Designing a minibinder against an addiction module antidote protein

The target is an addiction module antidote protein from Pseudomonadota.

Target sequence: MSYLPTEQDLTTQKFDVVEFLQTEEEMQFYLAEMLEEGTPDEIIQALNDIARARGIAQLAKDTGLGRESLYKTLSQGSKPRFETILSIIRALGMQLSTVPKQEVRIA

Starting binder sequence: PLSEDEEARALYGRPIRFLQKLIRYLEEKIAEAGEDEREALARSKRAAEEGIAEARRILEEELRRLARRRQ

Computed backbone of the complex, before any changes:
């Protein structure tokens, strides 16, 4: 019976990180992880996840953006303006900065 | 381009790494916390640990599903 369609086929589940985004600090840590290691699409997805966790209406209020504009801008496959990304980062109490790449030391 | 297996590992690997970082952060907060706050922080840490276990189980199930489809 292990070779037949089973509970594994019927239990295709989606892991939703939103369940772990209960506080601003958790959202900050999530976004920082995605900014450090994620592709652009993964970063946009992280912003979408944060918007869902915080509430689109609340995030629109905090950023000063329209609710429909914010929803559309964070849709999968979207290309949000940098201004929008920056507004969300600032609404989370964060700032954007850069660090130099680590270089191989030469003895 | 990534294989389906590599895509699945990347999809769940990022949430797992996030939860691992969150656990380390919560451990620091627990060390600093007064008694009133410590239990709530410990519950949050346990939830994150359970989340990692769940994400790994789902990834394992997805990898098995992909392997069956290749037969």
């Amino acid at each position: 019976m292990s070779y037949l369609p089973t509970e594994q086929d019927l239990t295709t589940q989606k892991f939703d990180v939103v369940e772990f985004l209960q506080t601003e600090e958790e959202m900050q840590f999530y976004l920082a992880e995605m900014l450090e290691e994620g592709t652009p699409d993964e970063i946009i997805q992280a912003l979408n996840d944060i918007a869902r966790a915080r509430g689109i209406a609340q995030l629109a209020k905090d950023t000063g953006l329209g609710r429909e504009s914010l929803y559309k801008t964070l849709s999968q496959g979207s290309k949000p303006r940098f201004e929008t990304i920056l507004s969300i980062i600032r609404a989370l109490g964060m700032q954007l900065s850069t660090v130099p790449k680590q270089e191989v030391r030469i003895a | 381009p990534l294989s389906e297996d590599e895509e699945a590992r990347a999809l769940y690997g990022r949430p797992i790494r996030f939860l691992q970082k969150l656990i380390r952060y919560l451990e620091e907060k627990i060390a600093e916390a007064g008694e009133d706050e410590r239990e709530a922080l410990a519950r949050s840490k346990r939830a994150a640990e359970e989340g990692i276990a769940e994400a790994r189980r789902i990834l394992e199930e997805e990898l098995r599903r992909l392997a069956r489809r290749r037969q």

All structures here are computed models, and the binding outcomes are predictions drawn from them, not measurements.

Round 1 makes the mutations Y25→S and E39→R in the starting binder, the first parent. Y25, on helix 1, hydrogen-bonds to target E25 and rests against target F29, while E39, on helix 2, has no steady contact. Against the target, the pair makes for an essentially unchanged binder in the prediction, and the parent stays. The pose shifts and S25 keeps only the contact with target F29, suggesting that the tyrosine's hydrogen bond is dispensable.

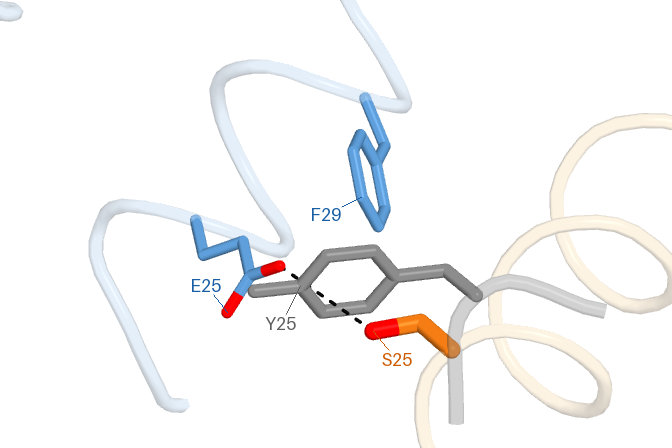
Y25→S beside target E25 and F29, with the old side chain gray, the new one orange and target residues blue. Only one of the repeated predictions is pictured each time, with dashes for its possible hydrogen bonds; the text goes by what most predictions agree on, which may be fewer bonds.

Round 2 tries R14→I on helix 1 and A55→R on helix 2. R14 lies against target M34 and forms a salt bridge with target E42, and A55 touches target F15. With both in place, the binder is predicted to underperform the parent. The complex cannot be modelled reliably, but losing the salt bridge or crowding target F15 could each be responsible.

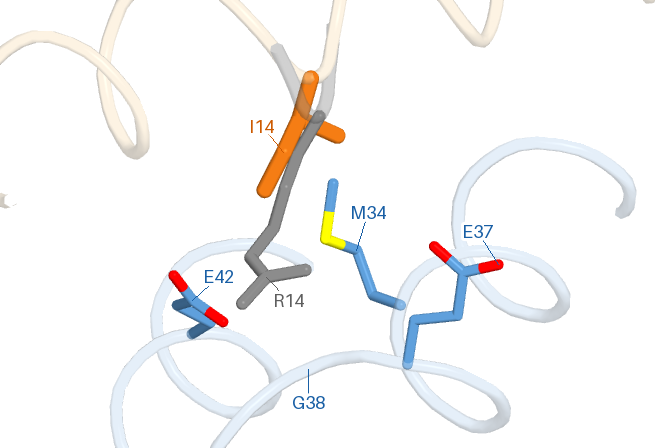
R14→I laid onto the parent's pose, with target M34, E37, G38 and E42.

Round 3 changes two helix 1 leucines with L19→A and L22→N. L19 contacts target F15 and F20, and L22 meets target E26. The variant shows reduced predicted binding. Its placement is uncertain, though both mutations remove nonpolar surface that probably helps seat the helix.

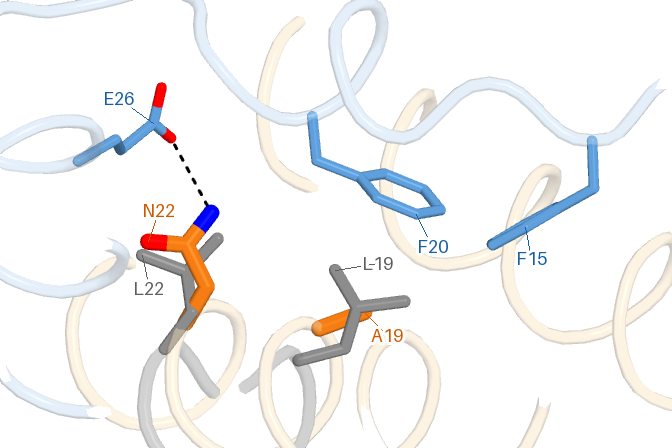
L19→A and L22→N with target F15, F20 and E26.

Round 4 pairs E7→Q with P15→I, both on helix 1. E7 makes no lasting contact, while P15 sits against target F15. In this variant, the modelled association is stronger than in the parent, and both mutations are carried forward. I15 keeps the contact with target F15, binder E54 joins it there, and binder K21 stops packing against target E33. Since Q7 remains unengaged, isoleucine is the likelier contributor: it offers a larger nonpolar side chain and restores the backbone NH that a helix needs for regular hydrogen bonding.

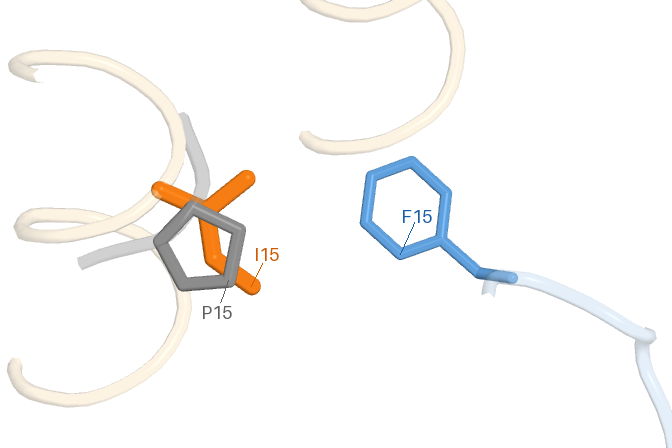
P15→I beside target F15.

Round 5 introduces F18→I and E54→D. F18, on helix 1, lies among target V17, F20, F29, Y30 and E33, and E54, on helix 2, touches target F15. The pair is expected to make for a worse binder. No dependable pose emerges. Isoleucine may fill the aromatic pocket poorly, although the shorter aspartate could also contribute.

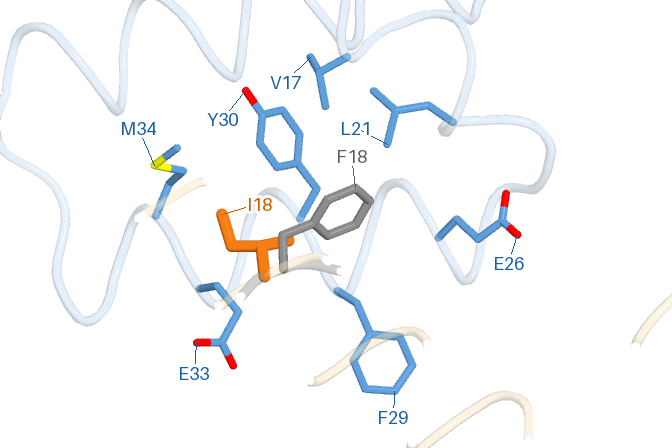
F18→I among target V17, L21, F29, Y30 and E33.

Round 6 combines the reversion I15→P with E62→F. I15 contacts target F15, and E62, on helix 2, only grazes target L10. With these in place, the binder is predicted to fall far short of the parent. The model gives no trustworthy contacts. A proline penalty would agree with round 4, but the effect of F62 cannot be separated from it.

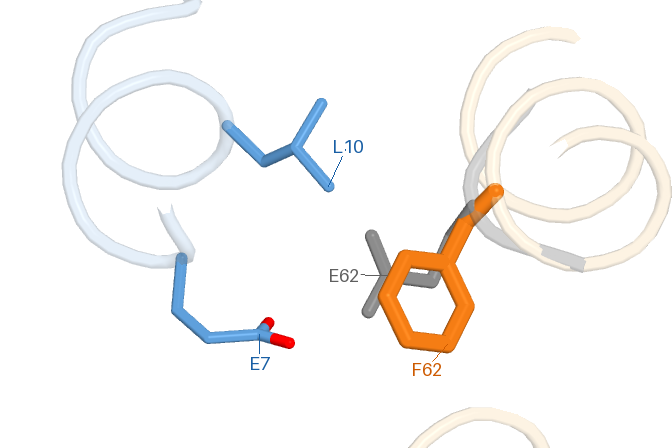
E62→F laid onto the parent's pose, with target E7 and L10.

Round 7 tests I15→G and K21→R. I15 rests on target F15, while K21, further along helix 1, forms salt bridges with target E33 and E36. The variant shows reduced computed binding, and its pose is unresolved. Arginine preserves the charge, so suspicion falls on glycine, which has no side chain to bury and tends to loosen helices.

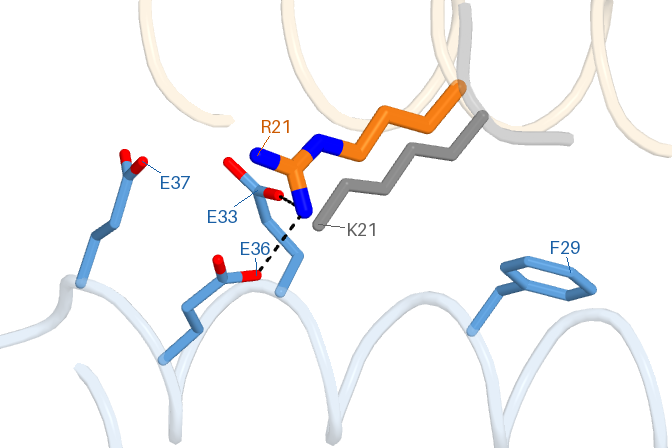
K21→R with target F29, E33, E36 and E37.

Round 8 makes I15→M alone, at the same contact with target F15. The predicted association is about as strong as in the parent, which is retained. M15 also lies against target F15. Taken with the proline and glycine variants, this suggests that the position needs a sizeable, helix-compatible nonpolar residue more than one exact shape.

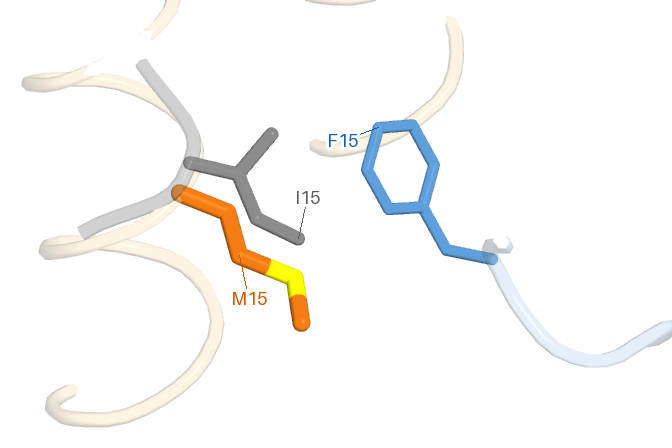
I15→M beside target F15.

Round 9 makes I58→T on helix 2, where the isoleucine also touches target F15. The mutation makes for a better binder in the model and joins the parent. T58 keeps that contact, binder R14 gains one with target G38, and binder E54 comes close to the like-charged target E19. These changes do not clearly explain the gain, although a smaller, partly polar residue may suit the edge of a target loop.

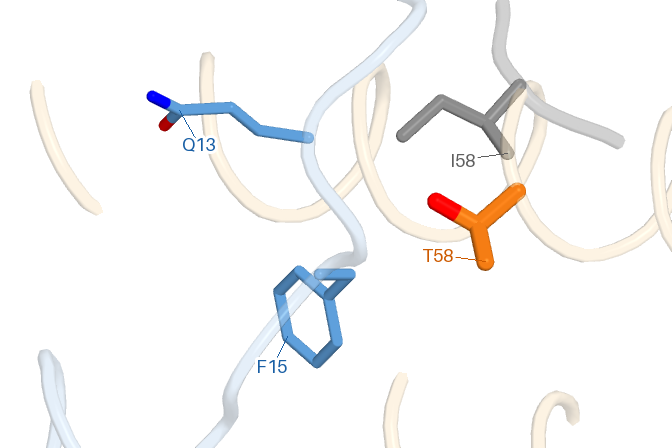
I58→T with target Q13 and F15.

Round 10 tries R14→N and A48→Q. R14 contacts target M34 and G38, hydrogen-bonds to the backbone of target E37 and pairs with the charge of target E42. A48, on helix 2, just reaches target F20. With both mutations in place, the binder is predicted to underperform the parent by a wide margin. N14 retains target M34 and hydrogen-bonds to target E42, but the salt bridge and backbone bond are gone. Q48 settles against target F20 while binder F18 loses it, so either mutation could be costly.

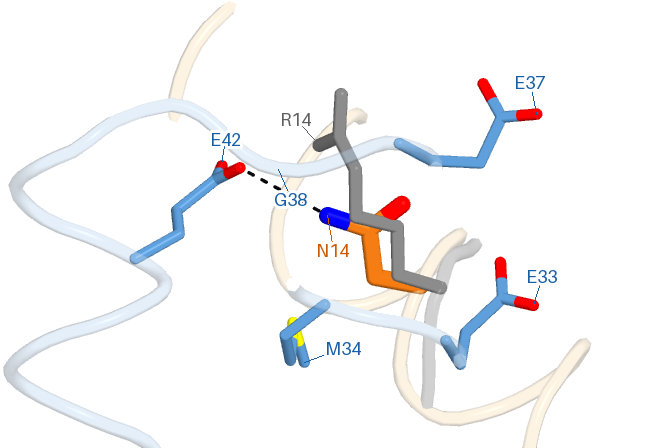
R14→N with target E33, M34, E37, G38 and E42.

Round 11 combines L2→R with F18→G. L2, in the binder's opening loop, has no regular partner, whereas F18 occupies the pocket around target F20, F29 and Y30. The variant shows greatly reduced predicted binding. G18 merely brushes target F29 and E33, the pose shifts, and binder L19 loses target F20. New contacts, including a salt bridge from R2 to target E42, apparently cannot compensate for an emptied pocket.

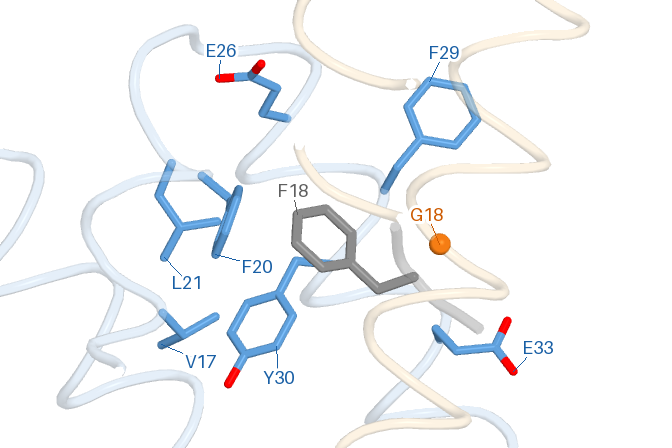
F18→G among target V17, F20, F29, Y30 and E33.

Round 12 introduces Y25→M and G51→I. Y25 engages target E25 and F29, and G51, on helix 2, lightly touches target F15 and F20. In this variant, the computed association is far weaker than in the parent, and no pose is credible. Because the tyrosine seemed dispensable in round 1, crowding by I51 is a plausible cause, though methionine is not tested alone.

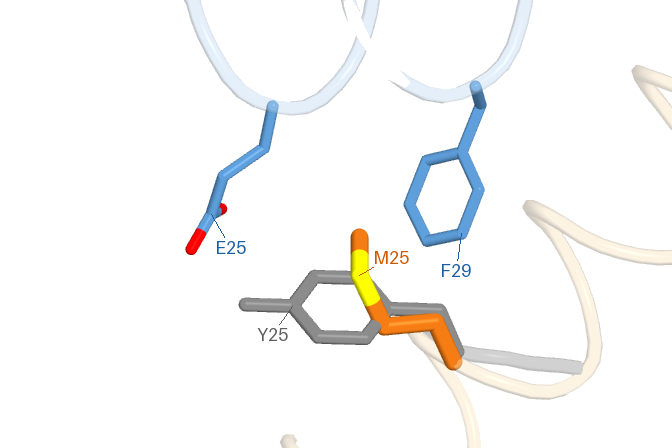
Y25→M laid onto the parent's pose, with target E25 and F29.

Round 13 pairs L11→Y with Y25→S. L11, on helix 1, scarcely reaches target M34 and E42, while Y25 still meets target E25 and F29. The pair is predicted to make for a far better binder, and both mutations are kept. In a shifted pose, Y11 lies against target Y3, P5, M34 and E42, and S25 touches target F29. Binder I15 gains target Y30 and M34, and binder K29 forms a salt bridge with target E25. Binder K21 loses its bridge to target E36, and binder R14 its packing against target E42. The broad ring at position 11 probably fills unused space, while the small serine may let the helix resettle.

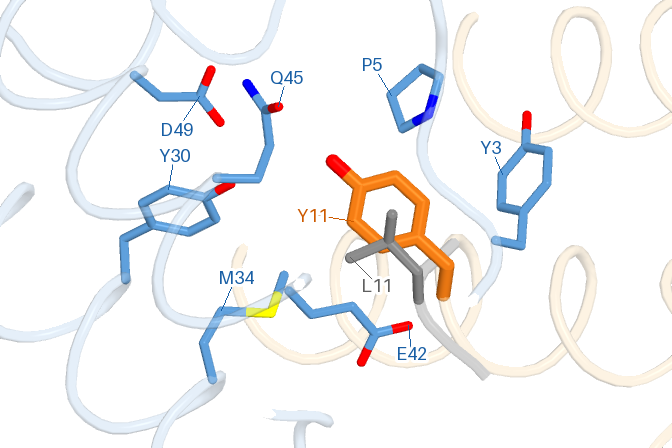
L11→Y with target Y3, P5, M34, E42 and nearby residues.

Round 14 makes F18→W alone. F18 is now surrounded by target V17, F20, L21, F29, Y30 and E33. With tryptophan in place, the binder is expected to underperform the parent. Yet W18 keeps all these neighbours and adds a hydrogen bond to the backbone of target E26, so the contacts do not explain the loss. Since the variants with smaller residues also fare badly, the pocket may be closely matched to phenylalanine.

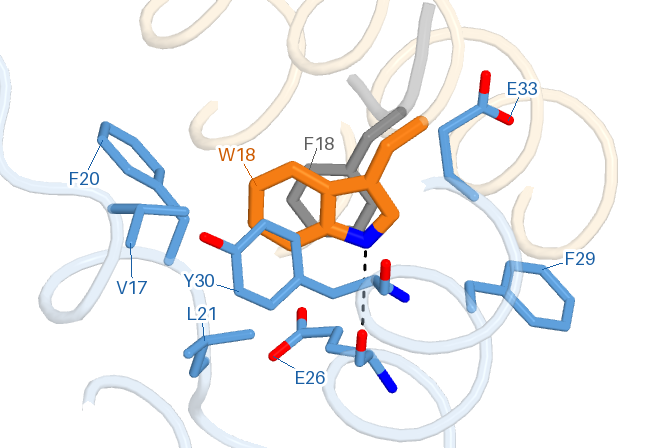
F18→W among target V17, F20, L21, E26, F29, Y30 and E33.

Round 15 tests K21→R by itself, replacing a lysine that forms a salt bridge with target E33. The variant shows essentially unchanged predicted binding and is not kept. R21 gives up the bridge and leans on target F29, apparently an even trade. This supports glycine as the liability in round 7, although the parent has since changed.

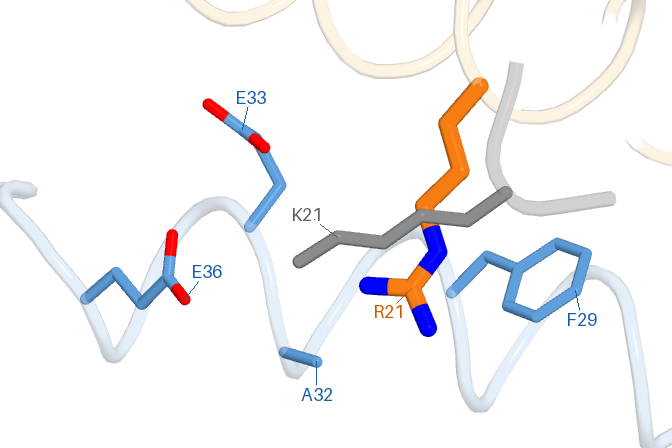
K21→R with target F29, A32, E33 and E36.

Round 16 tries A8→K on helix 1 and E62→Y on helix 2. Both original residues touch target Y3, and E62 also hydrogen-bonds to it. In this variant, the modelled association is about as strong as in the parent, which stays. Neither new residue holds a steady contact, implying that these interactions near the target's N-terminus contribute little.

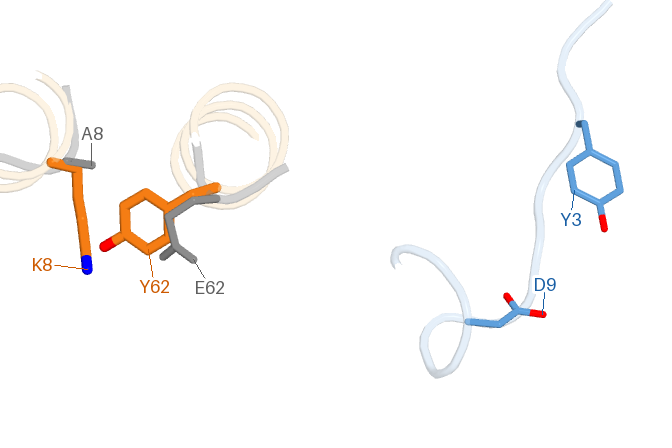
E62→Y and A8→K with target Y3 and D9.

Round 17 combines R17→N with A48→V. R17, on helix 1, forms a salt bridge with target E33, and A48 skims target F20. The pair makes for a better binder in the prediction, and both mutations pass into the parent. N17 lies against target E33 and hydrogen-bonds to it, V48 packs against target F20, and binder L22 gains target F29. Valine may add nonpolar contact without displacing binder F18, as glutamine perhaps did in round 10, but the credit cannot be divided between V48 and N17.

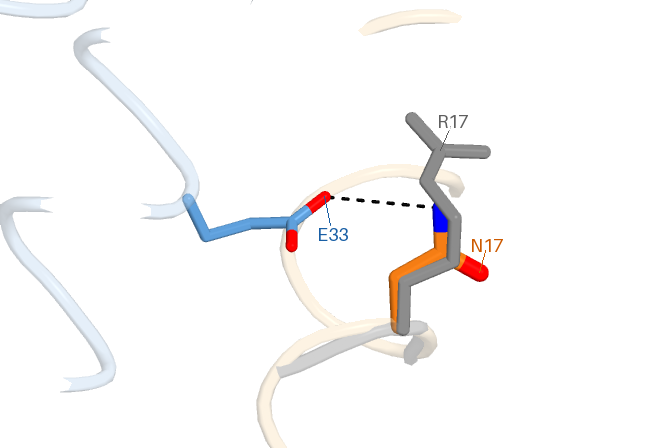
R17→N beside target E33.

Round 18 introduces R14→G and K21→M. R14 contacts target M34, E37 and G38 and forms a salt bridge with target E42, while K21 pairs with target E33. With both in place, the binder is predicted to trail far behind the parent. G14 and M21 make only glancing contacts, and new interactions from binder Y11 to target E42, Q45 and D49 do not make up the difference. Removing two positive charges from opposite an acidic surface, along with the arginine's packing, is the likely cause.

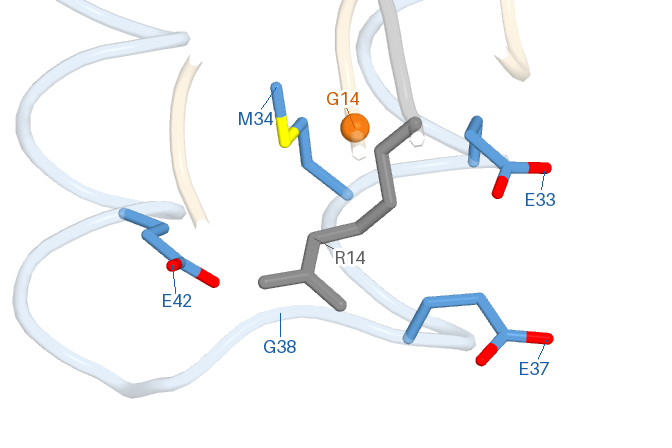
R14→G with target E33, M34, E37, G38 and E42.

Round 19 makes P1→H and K21→R. P1, at the binder's N-terminus, has no persistent contact, and K21 bridges to target E33. The variant shows about the same computed binding, so the parent stands. H1 finds no partner and R21 again rests on target F29, consistent with the even trade in round 15.

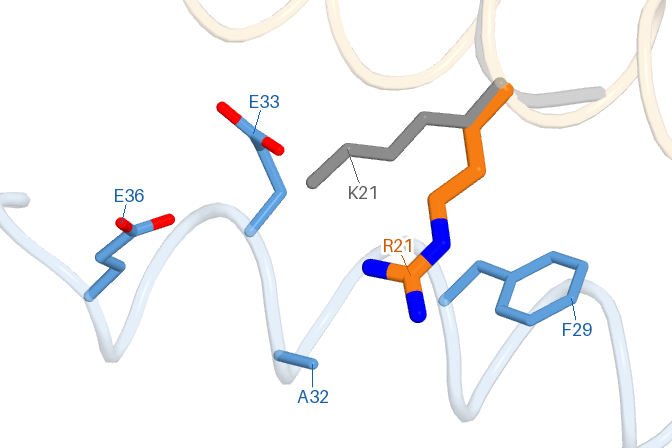
K21→R near target F29, A32, E33 and E36.

The best design overall is the variant from round 17, which is predicted to bind far better than the start. It carries E7→Q, L11→Y, P15→I, R17→N, Y25→S, A48→V and I58→T.

Final binder sequence: PLSEDEQARAYYGRIINFLQKLIRSLEEKIAEAGEDEREALARSKRAVEEGIAEARRTLEEELRRLARRRQ

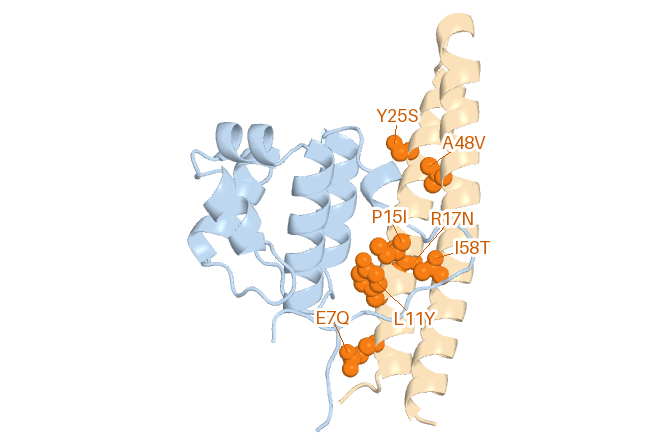
The final complex, with the target pale blue, the binder pale orange and side chains that differ from the start as orange spheres.

The predictions favor a binder whose first helix lays a nonpolar face across the target. At its centre is phenylalanine at position 18, in the pocket lined by target V17, F20, L21, F29 and Y30. Around it, they favor tyrosine at 11 against target M34 and E42, a substantial nonpolar residue such as isoleucine or methionine at 15, and leucines at 19 and 22. Helix 2 appears to need compact side chains over target F15 and F20: valine at 48, glycine at 51, alanine at 55 and threonine at 58, which in the final model also hydrogen-bonds to the backbone of target F15.

Along the target's acidic rim, the favored residues are arginine at binder position 14, reaching target E42 and the backbone of target E37, and asparagine at 17, facing target E33. Lysine or arginine serves at 21, serine suffices at 25, and lysine at 29 pairs with target E25. Many of these preferences rest on paired mutations and remain inferences. With that caution, the predictions argue against proline or glycine at 15, a smaller or larger residue at 18, trimming the two leucines, bulky residues at 51 or 55, and giving up the arginine at 14.